Q: How can a binder cover exposed hydrophobic side chains while satisfying the charges and backbone groups around them? That is the problem at this site on tail tube terminator protein p142, from Escherichia phage T5.

The target is: MDHRTSIAQAMVDRISKQMDGSQPDEYFNNLYGNVSRQTYKFEEIREFPYVAVHIGTETGQYLPSGQQWMFLELPILVYDKEKTDIQEQLEKLVADIKTVIDTGGNLEYTVSKPNGSTFPCEATDMIITSVSTDEGLLAPYGLAEINVTVRYQPPRRSLRR

The starting minibinder is: SEEAYQHMLAFKRMRTYLKAVRAIVRLQKNHPFLKDQVDALLGQLQSLAANEADYTSEQTLAKARSIHRGLQALLRANGDDDGEGDDDN

Co-folded model of the target and the binder:
Amino acid sequence: MDHRTSIAQAMVDRISKQMDGSQPDEYFNNLYGNVSRQTYKFEEIREFPYVAVHIGTETGQYLPSGQQWMFLELPILVYDKEKTDIQEQLEKLVADIKTVIDTGGNLEYTVSKPNGSTFPCEATDMIITSVSTDEGLLAPYGLAEINVTVRYQPPRRSLRR
Amino acid sequence: SEEAYQHMLAFKRMRTYLKAVRAIVRLQKNHPFLKDQVDALLGQLQSLAANEADYTSEQTLAKARSIHRGLQALLRANGDDDGEGDDDN
């Protein structure tokens, strides 16, 4: 997998691991692994709550050394369906995702080259850049988006000899 | 791939739903005399979200964008702007 896909998958894996019910003092919700990189219609979702991590816009900044920082947006969609207090439940889910971002260290991932070789990488500087919710107006459904940016560096080019 | 394309359409639709809700909330707060027009568009949005199975992904996105454009037109006609334009991508 390339950098962008591997980073998004690492975020899926972190959300799933942290929100697995083993930390009831830190998280309101257990997702039961209902997290992926796939974005669905409401009617396509079989189990709620559901979380989707998407790959958004990416920008770059060159360093004087010729190295480059890449800033990757990861929009995180949160889907829920509840009868009476969907807005309150949605806010708890949002809070849980923010806890994952705020308390998880650097996001470790692995990149695969086209020849099948792999190397370890790290995305840093995770920042929540925005949160929006449907404010209860789509009941019985709940929908929220949490935008996160991460920084990564492409590996240095090998010199030909 | 067709699967990646369908997920991209779903993502754009969900963002459009959130943009529409943002416009509705702003209109409710700042322009309460428009209640009947805003409630009609909110009803359309709620009906679309509840009946997504009746439409293709392209049709659902087009309907969501049409509702959002209607809400944006109400904002503009009343000298207002929530900073959300049309999303053609």

A: The binder's first helix lies across the target's strands and neighboring loops, with its second helix alongside. Every structure and outcome here is a computational prediction, unconfirmed by experiment. Each variant is made from, and compared with, the best design so far, called the reference.

Q: What do Q28R and A49V do?

A: This variant is predicted to bind better and becomes the reference. On helix 2, Val49 keeps alanine's contact with target Phe42 and adds Leu138 and Tyr141, while Arg28 only grazes target Leu137. Fuller hydrophobic packing is a plausible cause, though neither edit is isolated.

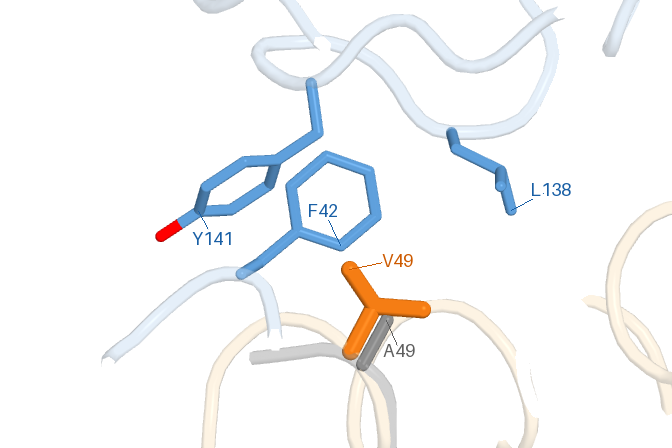
A49V is shown with the old side chain gray, the new one orange, and target Phe42, Leu138 and Tyr141 blue. The close-ups each come from a single predicted structure, whose polar contacts are dashed; a bond that most other predictions lack is treated as absent in the text.

Q: And F11H, on helix 1?

A: It is predicted to bind far worse. Phe11 rests against target Thr39, His54, Pro75 and Leu77; histidine keeps only Pro75 and hydrogen-bonds to Glu145. That bond apparently cannot replace the lost packing.

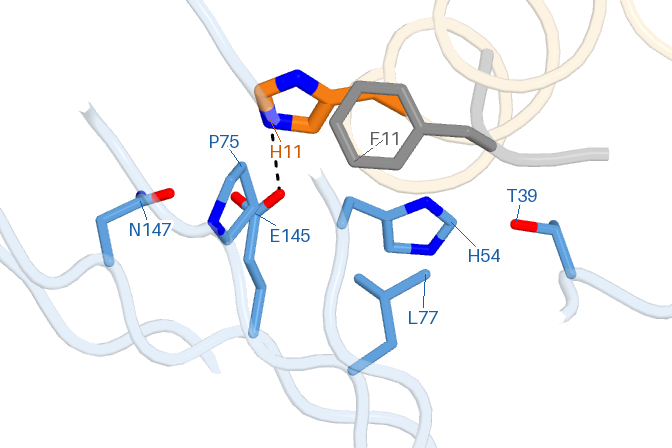
F11H is shown with target Thr39, His54, Pro75, Leu77 and Glu145.

Q: What about D36A?

A: Predicted binding is about the same, so the reference stays. Neither side chain at this helix 2 position makes lasting contact with the target.

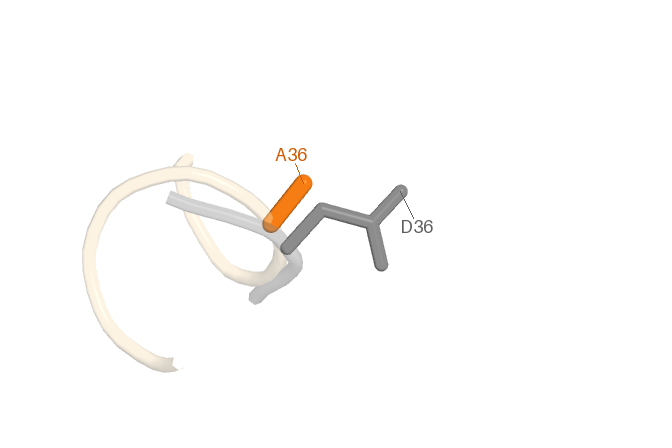
D36A has no target residue near enough to draw.

Q: How does H7Q fare?

A: It is predicted to bind better and is carried forward. Early in helix 1, glutamine keeps histidine's hydrogen bonds to target Gln38 and the Thr39 backbone but leaves Tyr40. The contacts do not clearly explain the gain.

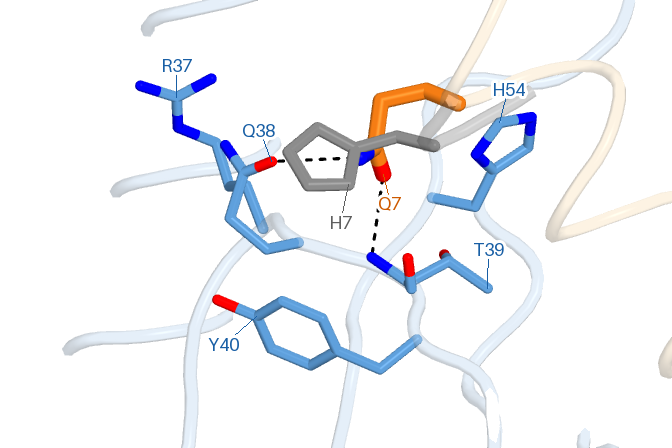
H7Q appears beside target Gln38, Thr39 and Tyr40.

Q: Then Q7N with E84D?

A: The prediction hardly moves, and neither is kept. Asn7 trades the bond to target Gln38 for bonds to Thr39 and the Arg37 backbone, perhaps an even exchange. Asp84, in the binder's tail, has no stable partner.

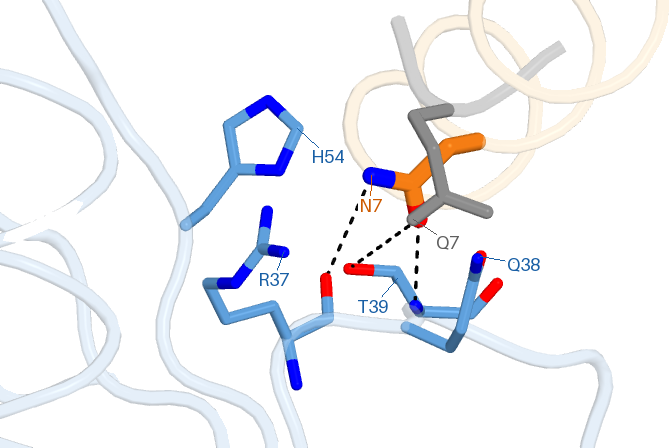
Q7N appears beside target Arg37, Gln38 and Thr39.

Q: What of V21M and V25H, farther along helix 1?

A: Together they are predicted to bind far worse. Met21 still meets target Asp134, Leu137 and Leu138, and His25 adds a hydrogen bond to Glu135, but binder Leu42 loses target Leu137. The larger side chains may crowd this loop.

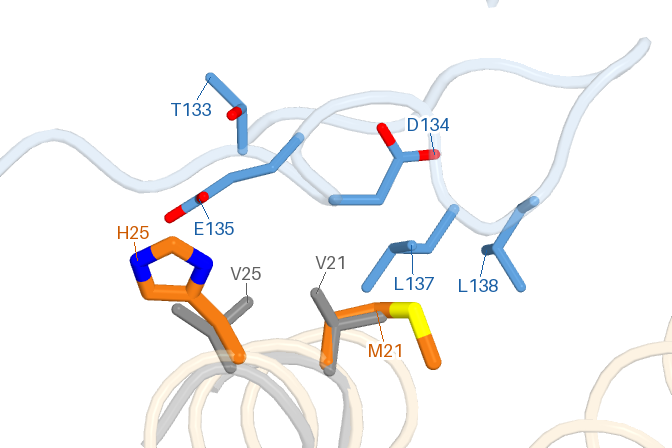
V21M and V25H are shown with target Asp134, Glu135, Leu137 and Leu138.

Q: And N78Q, on helix 3?

A: Predicted binding is essentially unchanged, and the reference stands. Neither amide holds a contact with the target.

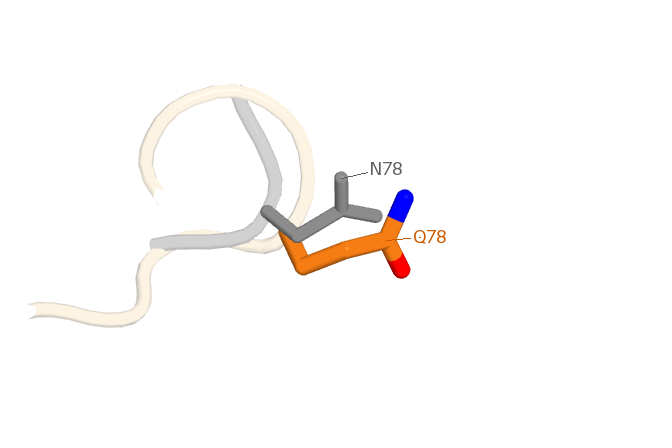
N78Q is shown with no target residue nearby.

Q: What happens with A10T and R28Y?

A: The variant is predicted to bind about as well and is not kept. Thr10 extends alanine's contact with target Thr39 to Tyr40 and Lys41, while Tyr28 loses arginine's faint touch on Leu137. Extra contacts need not bring a gain.

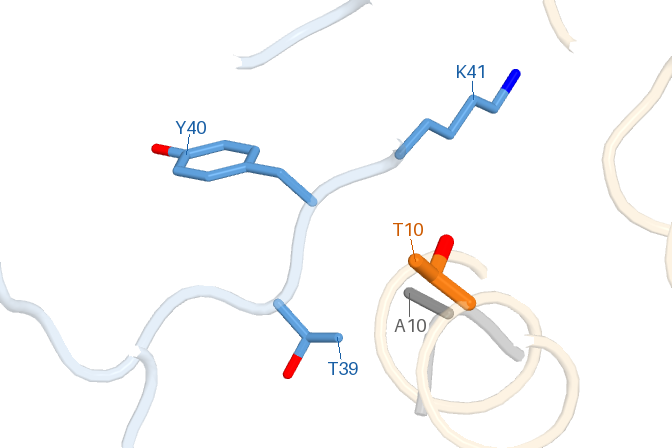
A10T appears beside target Thr39, Tyr40 and Lys41.

Q: How about F11Y with E52V?

A: That pair is predicted to bind far worse. Tyr11 retains target His54, Pro75 and Leu77 but loses Glu145. On helix 2, Glu52 lies against target Lys41, Phe42 and Glu43, hydrogen-bonding to the backbone of the latter two; valine merely brushes Glu43. That looks like the greater loss, though either edit could contribute.

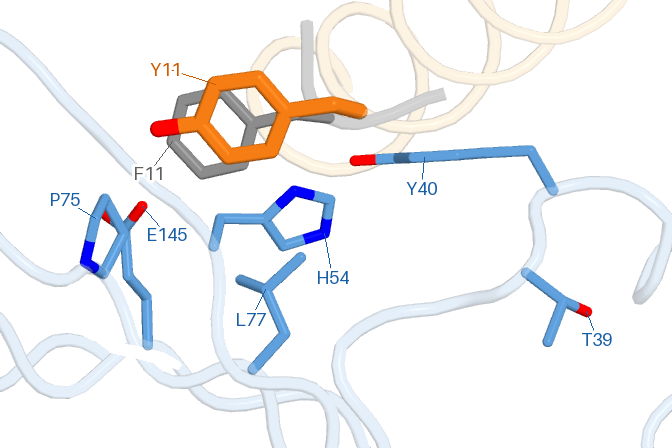
F11Y is shown with target His54, Pro75, Leu77 and Glu145.

Q: And R13F with A50M?

A: This variant is predicted to bind worse. Met50 settles against target Pro140 and Tyr141, where alanine scarcely reaches. Phe13 gives up arginine's bond to the target's Tyr40 backbone and its contact with Lys41. The two effects cannot be separated.

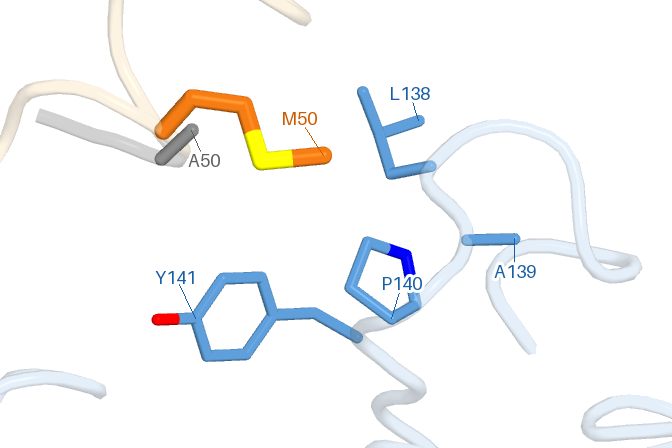
A50M appears beside target Pro140 and Tyr141.

Q: What about R13S with D36A?

A: The pair is predicted to bind better, and both edits enter the reference. Neither new residue contacts the target steadily, but binder Thr60 gains a hydrogen bond to target Lys41. Since D36A alone is neutral on an earlier reference, R13S is the likelier cause. Removing a positive charge near Lys41 may help, although R13F also removes it, so phenylalanine or the accompanying A50M would have to carry a separate cost.

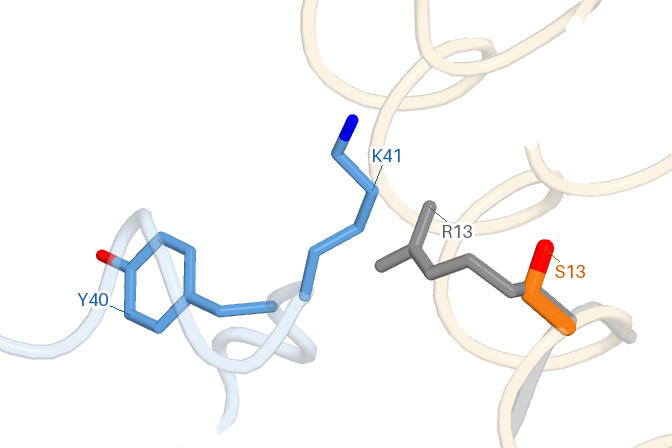
R13S appears beside target Tyr40 and Lys41.

Q: What does Q7H do now?

A: It makes little predicted difference, so Gln7 stays. Histidine keeps target Gln38 and regains Tyr40 and the Thr39 backbone bond. Glutamine's earlier advantage seems to depend on its surroundings.

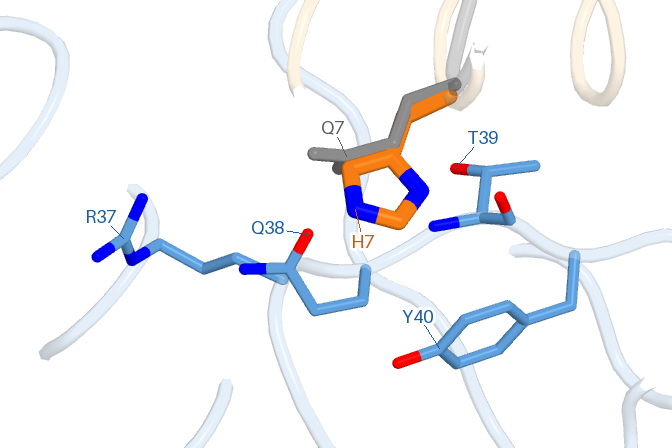
Q7H is shown with target Gln38, Thr39 and Tyr40.

Q: And L42E, on helix 2?

A: Predicted binding holds level, and the edit is not kept. Leucine leans on target Leu137, which glutamate hardly reaches, suggesting that this contact is dispensable.

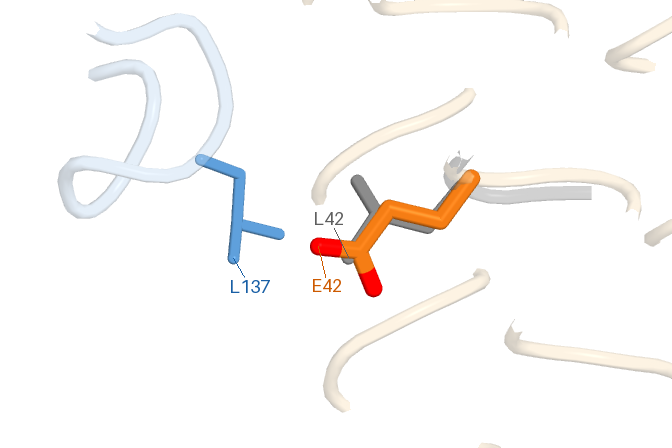
L42E appears beside target Leu137.

Q: How do E52M and N89L fare?

A: With both, the design is predicted to bind worse. The binder's last residue touches target Thr57 either way. Met52 still lies against target Lys41, Phe42 and Glu43 but loses glutamate's hydrogen bonds, so packing alone may be insufficient here.

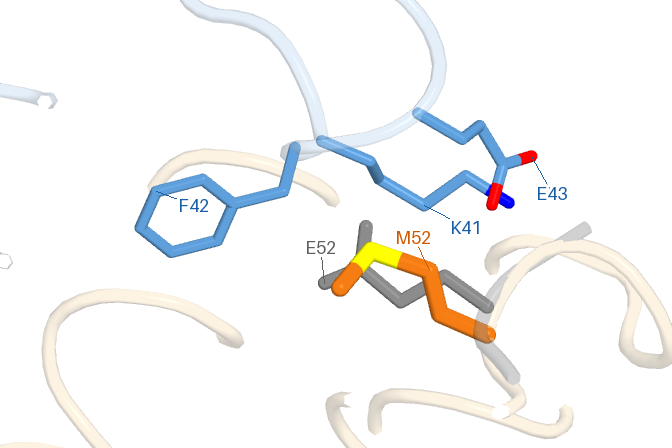
E52M is shown with target Lys41, Phe42 and Glu43.

Q: What about L18Y, on helix 1?

A: It is predicted to bind worse. Leucine nestles among target Thr133, Asp134, Leu143, Ala144 and Glu145. Tyrosine keeps only Glu145, hydrogen-bonding to it, and picks up Ser132. The ring probably fits this hollow poorly.

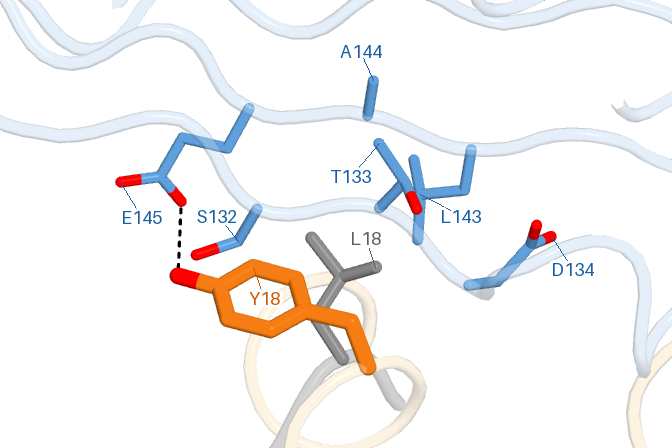
L18Y is shown with target Ser132, Thr133, Asp134, Leu143 and Glu145.

Q: And L42E with E52Q?

A: This combination is predicted to bind worse. Glu42 again skims target Leu137, and since that edit alone is neutral, E52Q is implicated. Gln52 still touches target Phe42 and Glu43 but loses the bonds to their backbone. Glutamine is nearly glutamate's shape, so the carboxylate, a strong acceptor for backbone NH groups, seems to matter.

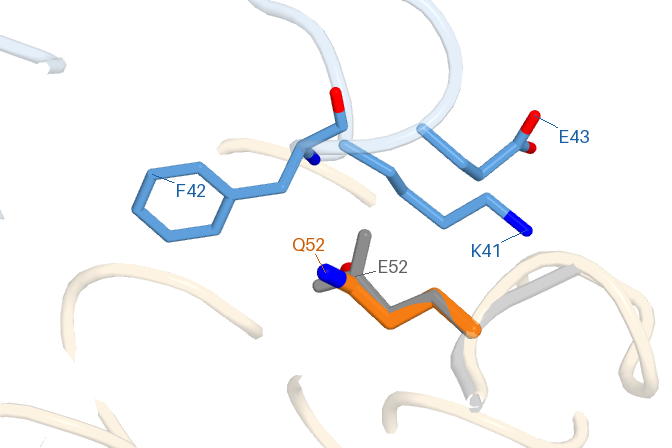
E52Q appears beside target Lys41, Phe42 and Glu43.

Q: What do V25R and E52W do?

A: The variant is predicted to bind far worse. Arg25 adds a salt bridge to valine's contact with target Glu135, while Trp52 loses target Phe42 and glutamate's hydrogen bonds. This fits the other Glu52 replacements, though bulk at binder position 25 may also hurt.

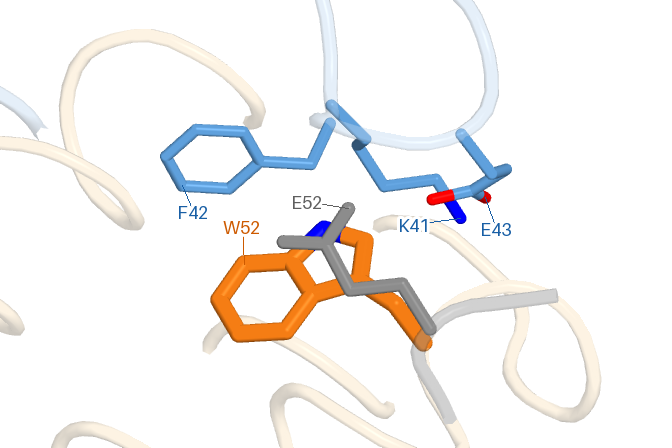
E52W is shown with target Lys41, Phe42 and Glu43.

Q: How about M14V with S57D?

A: Predicted binding is similar, and neither is adopted. Val14 keeps target Leu77 and Leu143 but loses Phe42 and Tyr79. On helix 3, Asp57 turns serine's glancing contact with target Lys41 into a salt bridge, though it sits near the like-charged Glu44. Gains and losses may cancel.

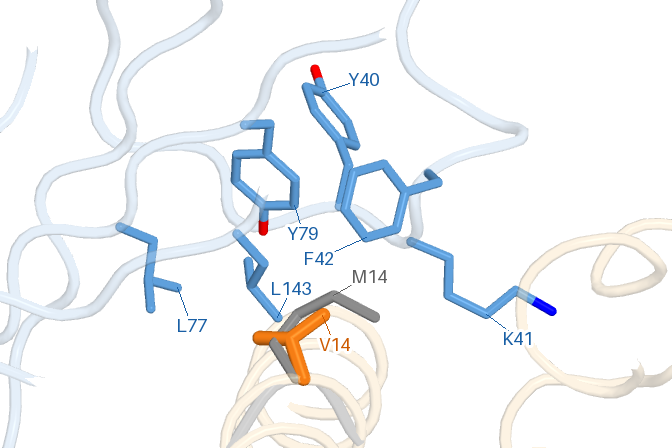
M14V is shown with target Phe42, Leu77, Tyr79 and Leu143.

Q: And Q7T?

A: It is predicted to bind much like the reference, which stays. Threonine exchanges the hydrogen bond to target Gln38 for one to the Thr39 backbone, suggesting that this loop accepts several polar partners.

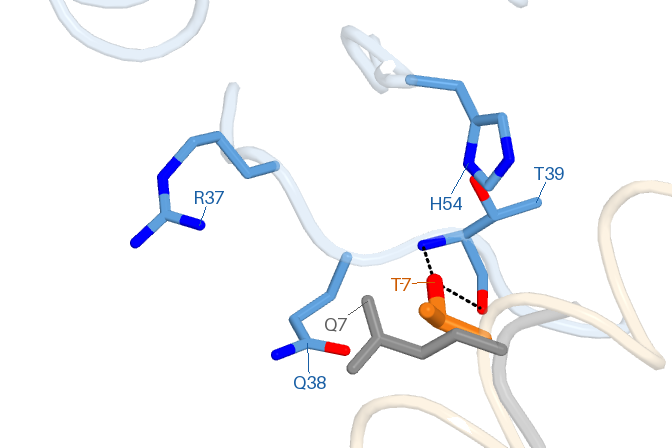
Q7T appears beside target Gln38 and Thr39.

Q: Which design comes out best?

A: The one carrying H7Q, R13S, Q28R, D36A and A49V, which is predicted to bind far better than the start, with a confidently modelled interface: SEEAYQQMLAFKSMRTYLKAVRAIVRLRKNHPFLKAQVDALLGQLQSLVANEADYTSEQTLAKARSIHRGLQALLRANGDDDGEGDDDN

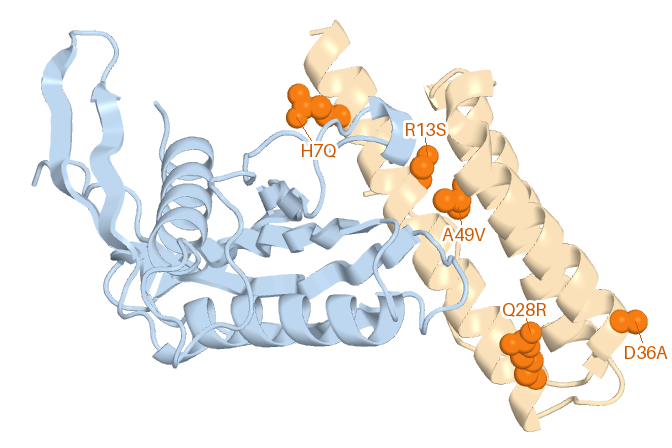
The final complex shows the target in pale blue and the binder in pale orange, with changed side chains as orange spheres.

Q: So what does this target want from a binder?

A: The predictions favor a hydrophobic stripe along helix 1: Phe11 against target His54 and Pro75, Met14 against Leu77 and Tyr79, and Leu18 beside Leu143. Compact valines at binder positions 21 and 25 suit the target loop around Glu135, and binder Val49 meets target Phe42, Leu138 and Tyr141.

Among polar residues, they favor binder Glu52 bonding to the backbone of target Phe42 and Glu43, a small serine at binder position 13, and any of several hydrogen-bonding side chains at position 7. They disfavor histidine at 11, tyrosine at 18 and, judging from paired edits, enlarging 21 and 25 or replacing Glu52. At 11 and 18, close nonpolar packing appears to be worth more than a new hydrogen bond.